Designing a minibinder against a Neptunomonas DUF4426 protein

The target is a DUF4426 domain-containing protein from Neptunomonas.

Target sequence: MKKMMTYLTLALTVVISSVMPTAQAEQTIETEQYIIHYNAFNSTFIAPEVAQANNIVRSKYSAMLNIAVMKKDANAEPKPVKALINGEVTNRLQQLQALRFSLINEGDAVYYLTSFTFADADTLDFTITVQPDPNKEAITLRFDQQFFTD

Starting binder sequence: SSSSSEEDEAEEAELQRQVNEAQMNLIQAILKAKGGSPEEKAEIKRARKKLESLRLKLKAFRAKVAANQ

Predicted structure:
């Protein structure tokens, strides 16, 4: 049964305020034309030499967000595509960080990566716009996630 | 099936953890492969294949659980 409106489905991602499974179930969003994968993780996952080689701040107070945009095709497997990506993150004290995404790619792989800071046990609220087609409306991702220094 | 409800939740959580880890491993493999040696490219392909396999496994598991409800 189809949902009445797509944005109601996105509004239901506030499911994290209910007794739903953890945010892992919300790491993929699918529209008619696109599949978007996102994953936020502590920067300490990146090995020190890798972080240094890529000018990544590696700190127990720093995290990263990865976004991959896939375009659906009726006749083939979905393919990675570039997109204009903008975003911001706020903490519960309403302190805002603008997110600046860098493209990392290898061969046909297309991935976007950004960094941000957090205090231990912070819950951060993300608002991300993804625009793969400049002639169409951007797709909005909204989610929150709690980060810990350990 | 009723006794498996808690086991289903635990299995889904473990699969999700594996997907998240595989995605992070892929990102690190790409960041390491700045020059693109054959070994670095092979690691990226292996990491991508593992991520894709785990995503399919998680999707299939969720569909199976939904069909049983």
């Amino acid at each position: 049964m189809k949902k009445m409106m797509t944005y109601l489905t996105l509004a239901l991602t506030v499911v994290i305020s209910s007794v739903m499974p953890t945010a892992q179930a919300e790491q993929t969003i699918e529209t008619e034309q696109y599949i978007i994968h996102y994953n936020a993780f502590n920067s300490t996952f990146i090995a020190p030499e890798v972080a240094q080689a890529n000018n990544i701040v590696r700190s127990k107070y720093s995290a990263m967000l990865n976004i991959a945009v896939m375009k659906k095709d009726a006749n083939a497997e979905p393919k990675p595509v570039k997109a204009l990506i903008n975003g911001e993150v706020t903490n519960r004290l309403q302190q805002l960080q603008a997110l600046r995404f860098s493209l990392i790619n290898e061969g046909d792989a297309v991935y976007y990566l950004t960094s941000f800071t957090f205090a231990d046990a912070d819950t951060l609220d993300f608002t991300i716009t993804v625009q793969p087609d400049p002639n169409k409306e951007a797709i909005t991702l909204r989610f929150d996630q709690q980060f810990f220094t350990d | 099936s009723s006794s498996s409800s808690e086991e289903d939740e635990a299995e889904e959580a473990e699969l999700q953890r594996q997907v998240n880890e595989a995605q992070m491993n892929l990102i690190q493999a790409i960041l390491k492969a700045k020059g693109g040696s054959p070994e670095e490219k092979a690691e990226i392909k292996r990491a991508r294949k593992k991520l894709e396999s785990l995503r399919l496994k998680l999707k299939a598991f969720r569909a199976k659980v939904a069909a049983n409800q």

All structures and binding outcomes here are computed predictions, not measurements.

The binder's Q28 hydrogen-bonds to the target backbone at F45 and A47 and rests against I46. What does shortening it with Q28->N do? The mutant is expected to be a weaker binder, so the starting design stays. Asparagine keeps the backbone bonds but loses I46, while binder I27 trades target Y111 and L113 for F41. Looser packing may be the cost.

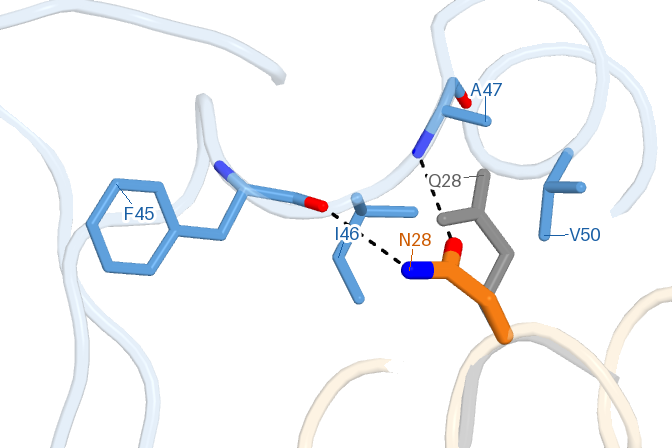
Q28->N beside target F45, I46 and A47, with the old side chain gray, the new one orange and target residues blue. Each close-up shows one of several predicted models, with close polar atoms joined by dashes; the discussion ignores those that don't recur across predictions.

What about I27->L, where the isoleucine lies against target N66, I104, Y111 and L113? Predicted binding is about the same, and the change is not kept. The binder shifts, and leucine meets target F41, N66 and Y111. This patch seems to accept either branching pattern, exchanging some contacts for others.

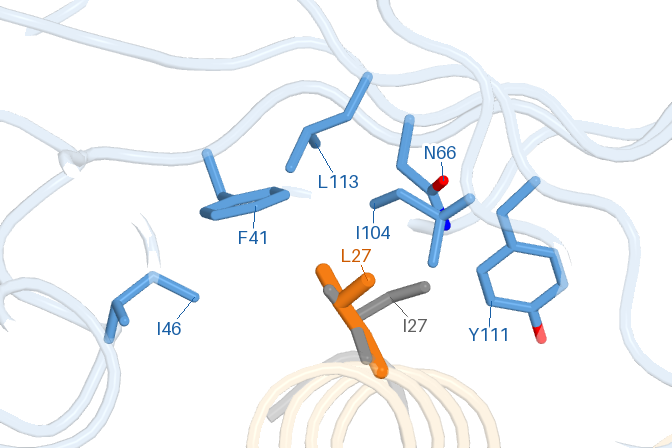
I27->L among target F41, N66, I104, Y111 and L113.

How does L26->V + Q28->M + R48->N + R55->K fare? On the target, binder L26 touches Y111, Q28 bonds to the F45 and A47 backbone, R48 grazes A109 and Y111, and R55 leans on H37. A far weaker binder is expected, and the mutant is dropped. Methionine touches target I46 and A47 without the amide's hydrogen bonds, and lysine hardly reaches H37. Either loss could matter, but the changes are not tested separately.

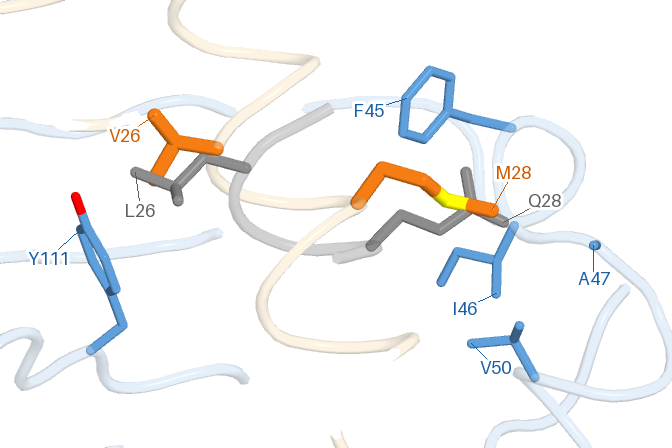
Q28->M and L26->V near target F45, I46, A47 and Y111.

Binder N20 bonds through its backbone to target N39, Q23 contacts target N39 and N66, Q28 holds the target backbone at F45 and A47, and E52 has no lasting partner. What follows from N20->Q + Q23->F + Q28->N + E52->Y? This mutant is expected to be a stronger binder and becomes the best design so far.

In a shifted pose, Q20 lies against target Q24 and A25 and bonds to N39 and the E26 backbone. F23 covers target N39, F41 and N66, N28 keeps the backbone bonds, and Y52 reaches target E77. Binder V19 now touches target E26, and binder R55 and K59 form salt bridges with target E26 and E30 respectively. The broader interface plausibly explains the gain, though no single change can claim it, and Q28->N was unfavorable alone.

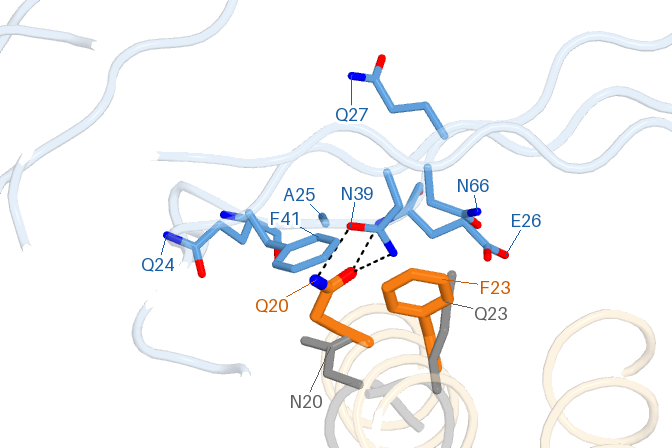
N20->Q and Q23->F with target Q24, A25, E26, N39, F41 and N66.

With valine resting on target E26, what does V19->H bring? The result is expected to be a weaker binder, so valine stays. Histidine adds a hydrogen bond to E26, but the salt bridge from binder K59 to target E30 disappears. A local gain may be outweighed by a loss elsewhere.

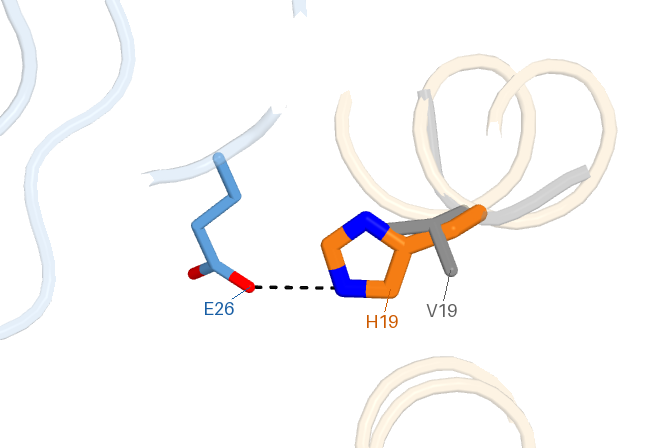
V19->H beside target E26, with the old binder overlaid on the new pose.

Binder F23 sits on target N39, F41 and N66. What happens when F23->W enlarges the ring? The mutant is expected to be a far weaker binder and is set aside. Tryptophan spreads to target E26, H37 and Y38 and bonds to N66, yet it leaves F41, and the binder's K59 salt bridge is lost. The larger ring probably unsettles its neighbors, however much surface it touches.

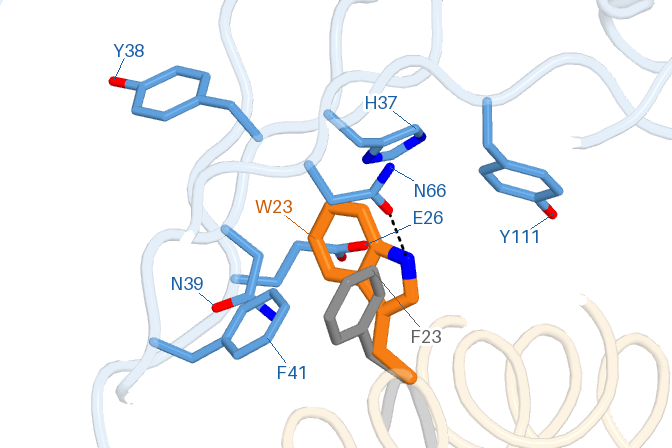
F23->W among target E26, H37, Y38, N39, F41 and N66.

How does the interface respond to Q20->L, given that glutamine touches target Q24 and A25 and bonds to N39 and the E26 backbone? A much weaker binder is expected, and glutamine remains. Leucine retains only the contact with target Q24. It is similar in size but its side chain cannot hydrogen-bond, which suggests that the amide is what counts here.

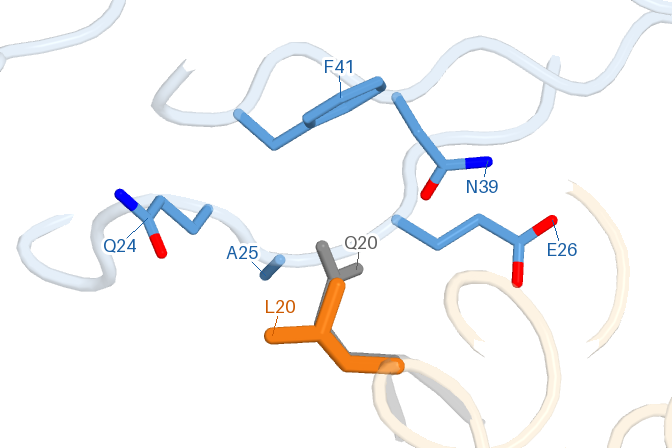
Q20->L with target Q24, A25, E26 and N39.

What if F23->M puts a flexible chain in place of the ring lying on target N39, F41 and N66? This one is expected to be a weaker binder, so phenylalanine stays. Methionine only brushes target E26, N39, N66 and Y111. Taken with tryptophan, this suggests a site suited to a flat ring of phenylalanine's size.

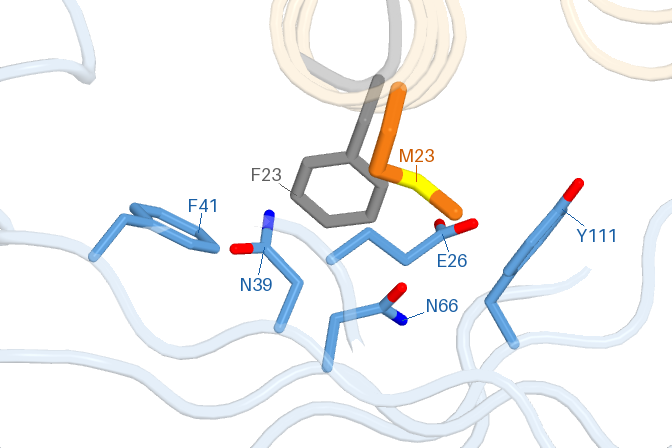
F23->M near target N39, F41, N66 and Y111.

Binder Q20 bonds to target E26 and N39, F23 covers the patch around target F41, Y52 touches target E77, and R55 pairs with target E26. Where does Q20->E + F23->M + Y52->D + R55->E lead? It is expected to give a far weaker binder, and none of it is kept. The pose moves, position 20 loses its hydrogen bonds, and D52 and E55 both land near target E26. Repulsion where there was a salt bridge is a likely contributor.

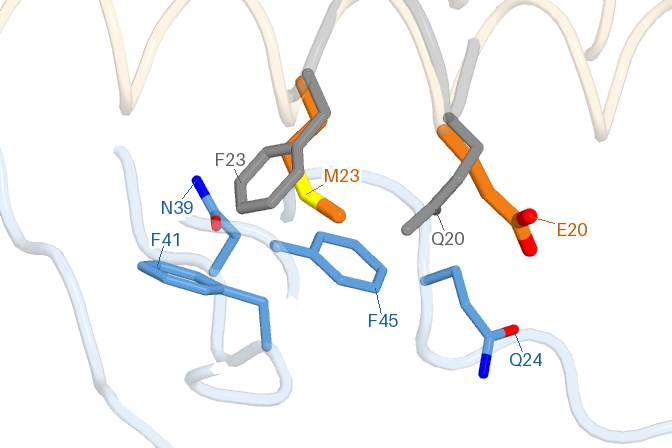
Q20->E and F23->M near target Q24, N39 and F41, with the old binder overlaid on the new pose.

What does R55->T do by itself, replacing the arginine that pairs with target E26 and leans on H37? The mutant is expected to be a far weaker binder, and arginine is retained. The binder can no longer be placed reliably on the target, so there are no new contacts to read. Short, neutral threonine presumably supplies neither the reach nor the charge for the salt bridge.

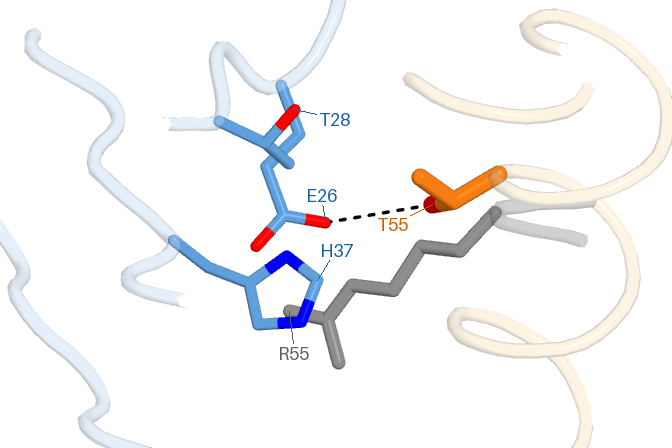
R55->T with target E26, T28 and H37.

One helical turn along, binder K59 pairs with target E30. How does K59->R compare? It is expected to bind about as well, and lysine stays. Arginine makes the same salt bridge, so either long, positive side chain seems to serve.

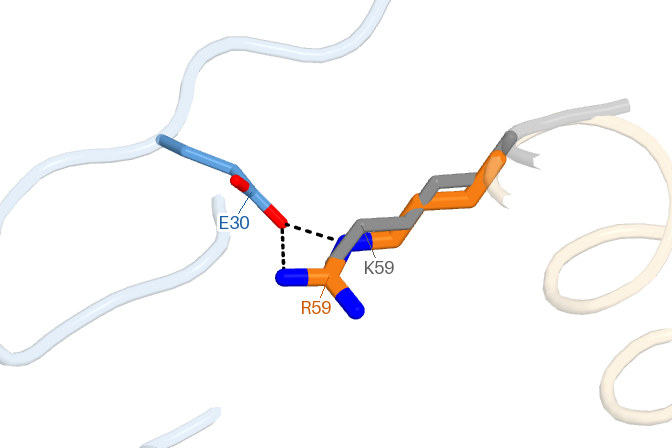
K59->R beside target E30.

Binder V19 and R55 both contact target E26, one by packing and the other by charge. What comes of V19->I + R55->M? A far weaker binder is expected, and the pair is discarded. No dependable binding position emerges. Methionine is long but uncharged, so the threonine result makes the missing salt bridge the main suspect, although isoleucine could contribute.

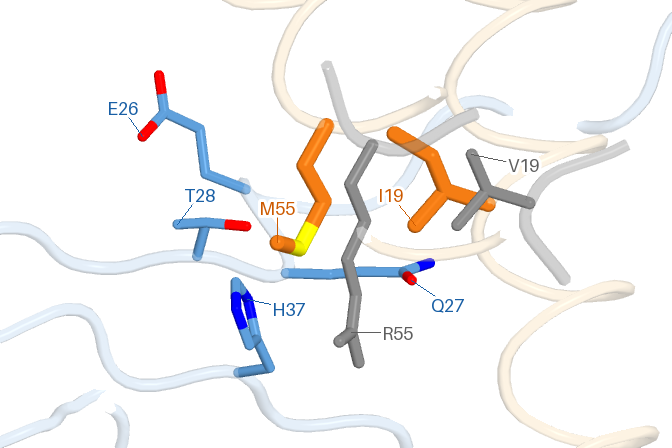
R55->M and V19->I near target E26, T28 and H37.

And Q20->K + I30->F + L31->M + K34->L? Here Q20 bonds to target E26 and N39, I30 touches target Y111, L31 nestles among target I46, V50, N54 and I104, and K34 bonds to target N54. The mutant is expected to be a much weaker binder and is not carried forward. Its placement is too uncertain for contacts to explain why, though replacing Q20 has already proved costly alone.

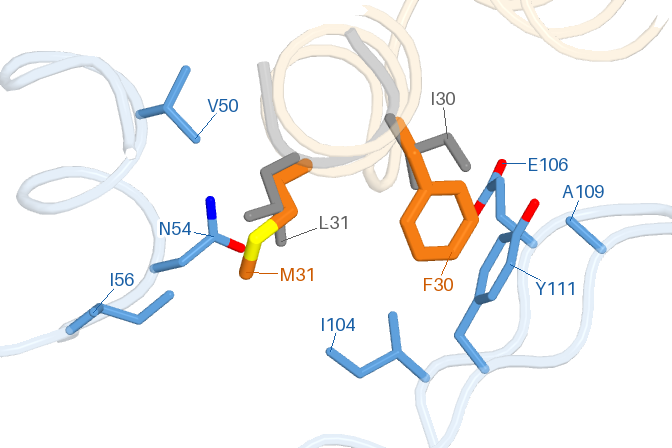
L31->M and I30->F among target V50, N54, I104 and Y111.

Binder M24 lies against target F41 and F45. What is the effect of M24->I? The mutant is expected to be a stronger binder, making it the best design so far. Isoleucine touches the same rings, and binder L31 loses target I104, so the contacts do not explain the gain. Perhaps a stiffer side chain gives up less freedom on binding.

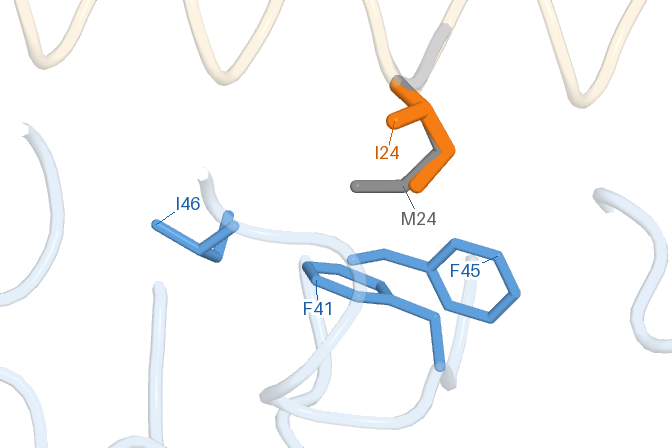
M24->I beside target F41, F45 and I46.

In this design, binder I27 touches target Y111, and Y52 lies on target E77 and P78. What does I27->L + Y52->F change? Expected binding is essentially level, and neither change is adopted. Leucine adds target F41 and I46, while phenylalanine keeps E77 but not P78. Gains and losses may simply cancel.

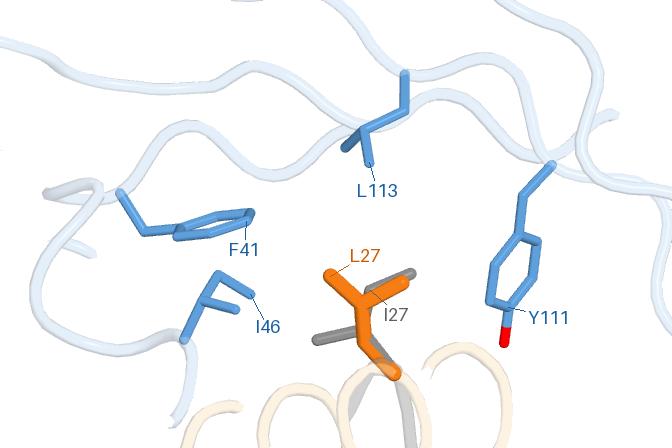
I27->L with target F41, I46, Y111 and L113.

What about L26->A + I27->L, where both old side chains rest on target Y111? A stronger binder is expected, and this becomes the best design so far. Alanine scarcely reaches Y111, while L27 spans target F41, I46 and Y111. Binder F23 gains target Y111, L31 regains target I104, and R48 bonds to the target's D108 backbone. Since I27->L brought no net gain in earlier mutants, trimming position 26 may help its neighbors settle, but L26->A is not tested alone.

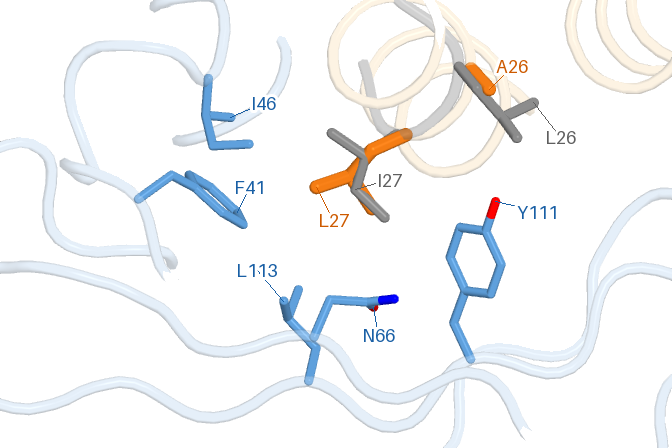
I27->L and L26->A near target F41, I46, N66 and Y111.

Binder K34 bonds to target N54 and the A53 backbone, while R55 holds target E26 and H37. How does K34->Q + R55->H turn out? It is expected to be a far weaker binder and is dropped. Glutamine keeps only N54, and histidine touches target T28 and H37 without a salt bridge. Binder Q20 also loses its bond to target E26. A loosened hold around E26 would fit the other R55 mutants, though position 34 may share the blame.

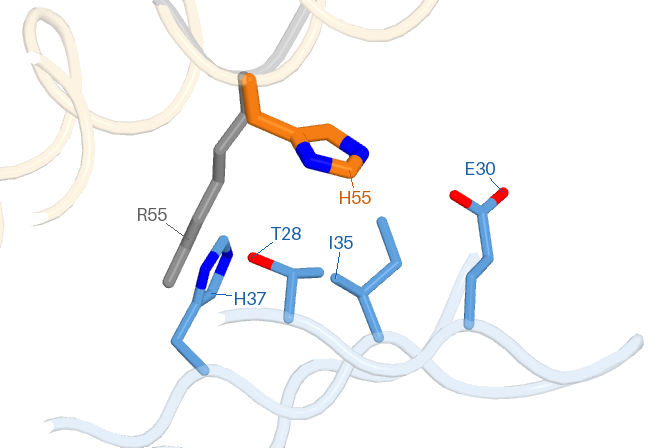
R55->H near target T28, E30 and H37, with the old binder overlaid on the new pose.

What should we expect from Q16->E + Q20->Y + F23->M + A33->Y? Binder Q16 has no stable partner, Q20 bonds to target Q24, E26 and N39, F23 covers target N39, F41, N66 and Y111, and A33 grazes target E106. The mutant is expected to be a weaker binder, so it is not kept. E16 meets target A25, Y20 reaches target F41 and F45 and bonds to the A40 backbone, and Y33 finds no lasting contact. These additions apparently fail to repay the loss of glutamine's bonds and methionine's retreat from target N66 and Y111.

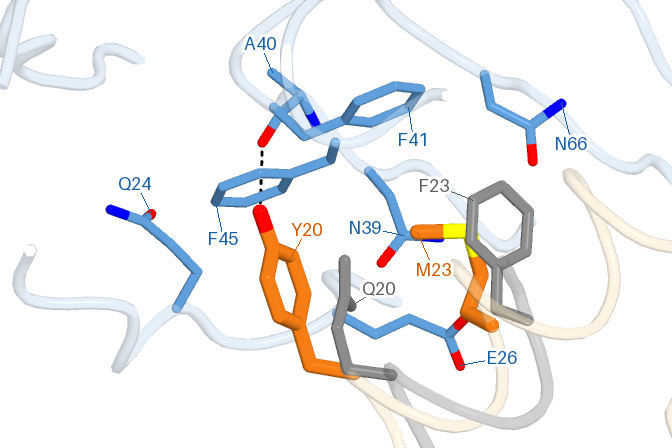
Q20->Y and F23->M among target Q24, N39, A40, F41 and F45.

Suppose hydrophobic residues replace one another, as in V19->I + F23->M + I24->M + I30->L. V19 touches target E26, F23 and I24 share target F41, and I30 meets target E106, A109 and Y111. What results? A far weaker binder is expected, and the best design so far stands. M23 lacks target N66 and Y111, L30 adds target I104, and binder N28 loses its bond to target F45. Methionine was less favorable at both 23 and 24 in single comparisons, so those costs probably accumulate.

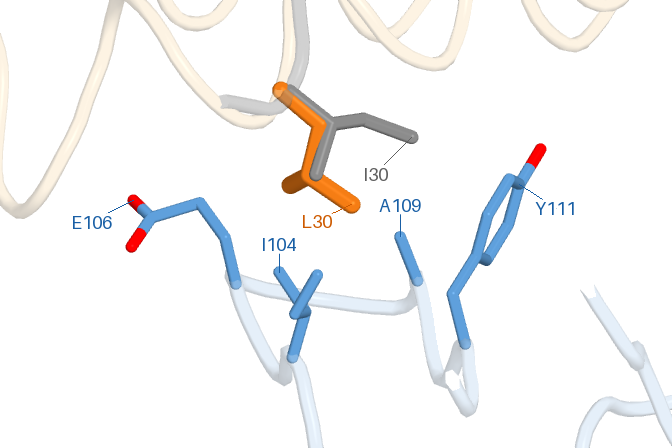
I30->L beside target I104, E106, A109 and Y111.

The best design overall carries N20->Q + Q23->F + M24->I + L26->A + I27->L + Q28->N + E52->Y. It is expected to be a far stronger binder than the starting design, and its interface is predicted with confidence.

Final binder sequence: SSSSSEEDEAEEAELQRQVQEAFINALNAILKAKGGSPEEKAEIKRARKKLYSLRLKLKAFRAKVAANQ

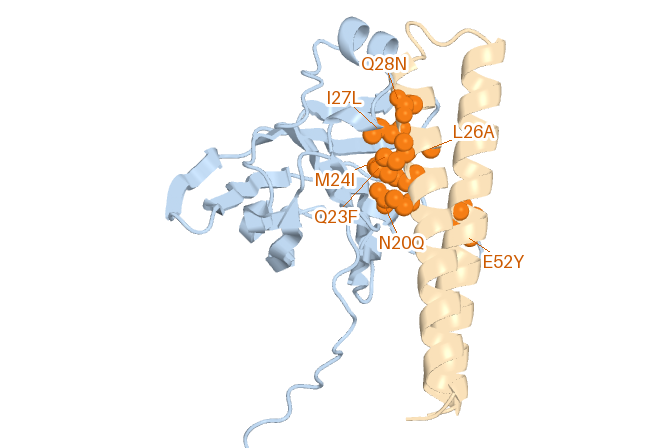
The final complex, with the target pale blue, the binder pale orange and side chains that differ from the start as orange spheres.

What, then, does this target want from a binder? The predictions favor a hydrophobic face on the first helix, laid across target F41, F45, I46 and Y111. Shape matters there: phenylalanine is preferred to tryptophan or methionine at binder position 23, isoleucine to methionine at 24, and leucine at 27 does well alongside a small residue at 26. Binder I30 and L31 extend this face toward target A109, V50 and I104, though their separate contributions are untested.

Around that face, the predictions favor polar anchors: glutamine at binder position 20 for target N39 and the nearby backbone, an amide at 28 for the target backbone at F45 and A47, arginine at 55 for target E26, and lysine or arginine at 59 for target E30. They argue against replacing binder Q20 or R55, bringing acidic side chains near target E26, and choosing a larger side chain merely because it touches more of the target.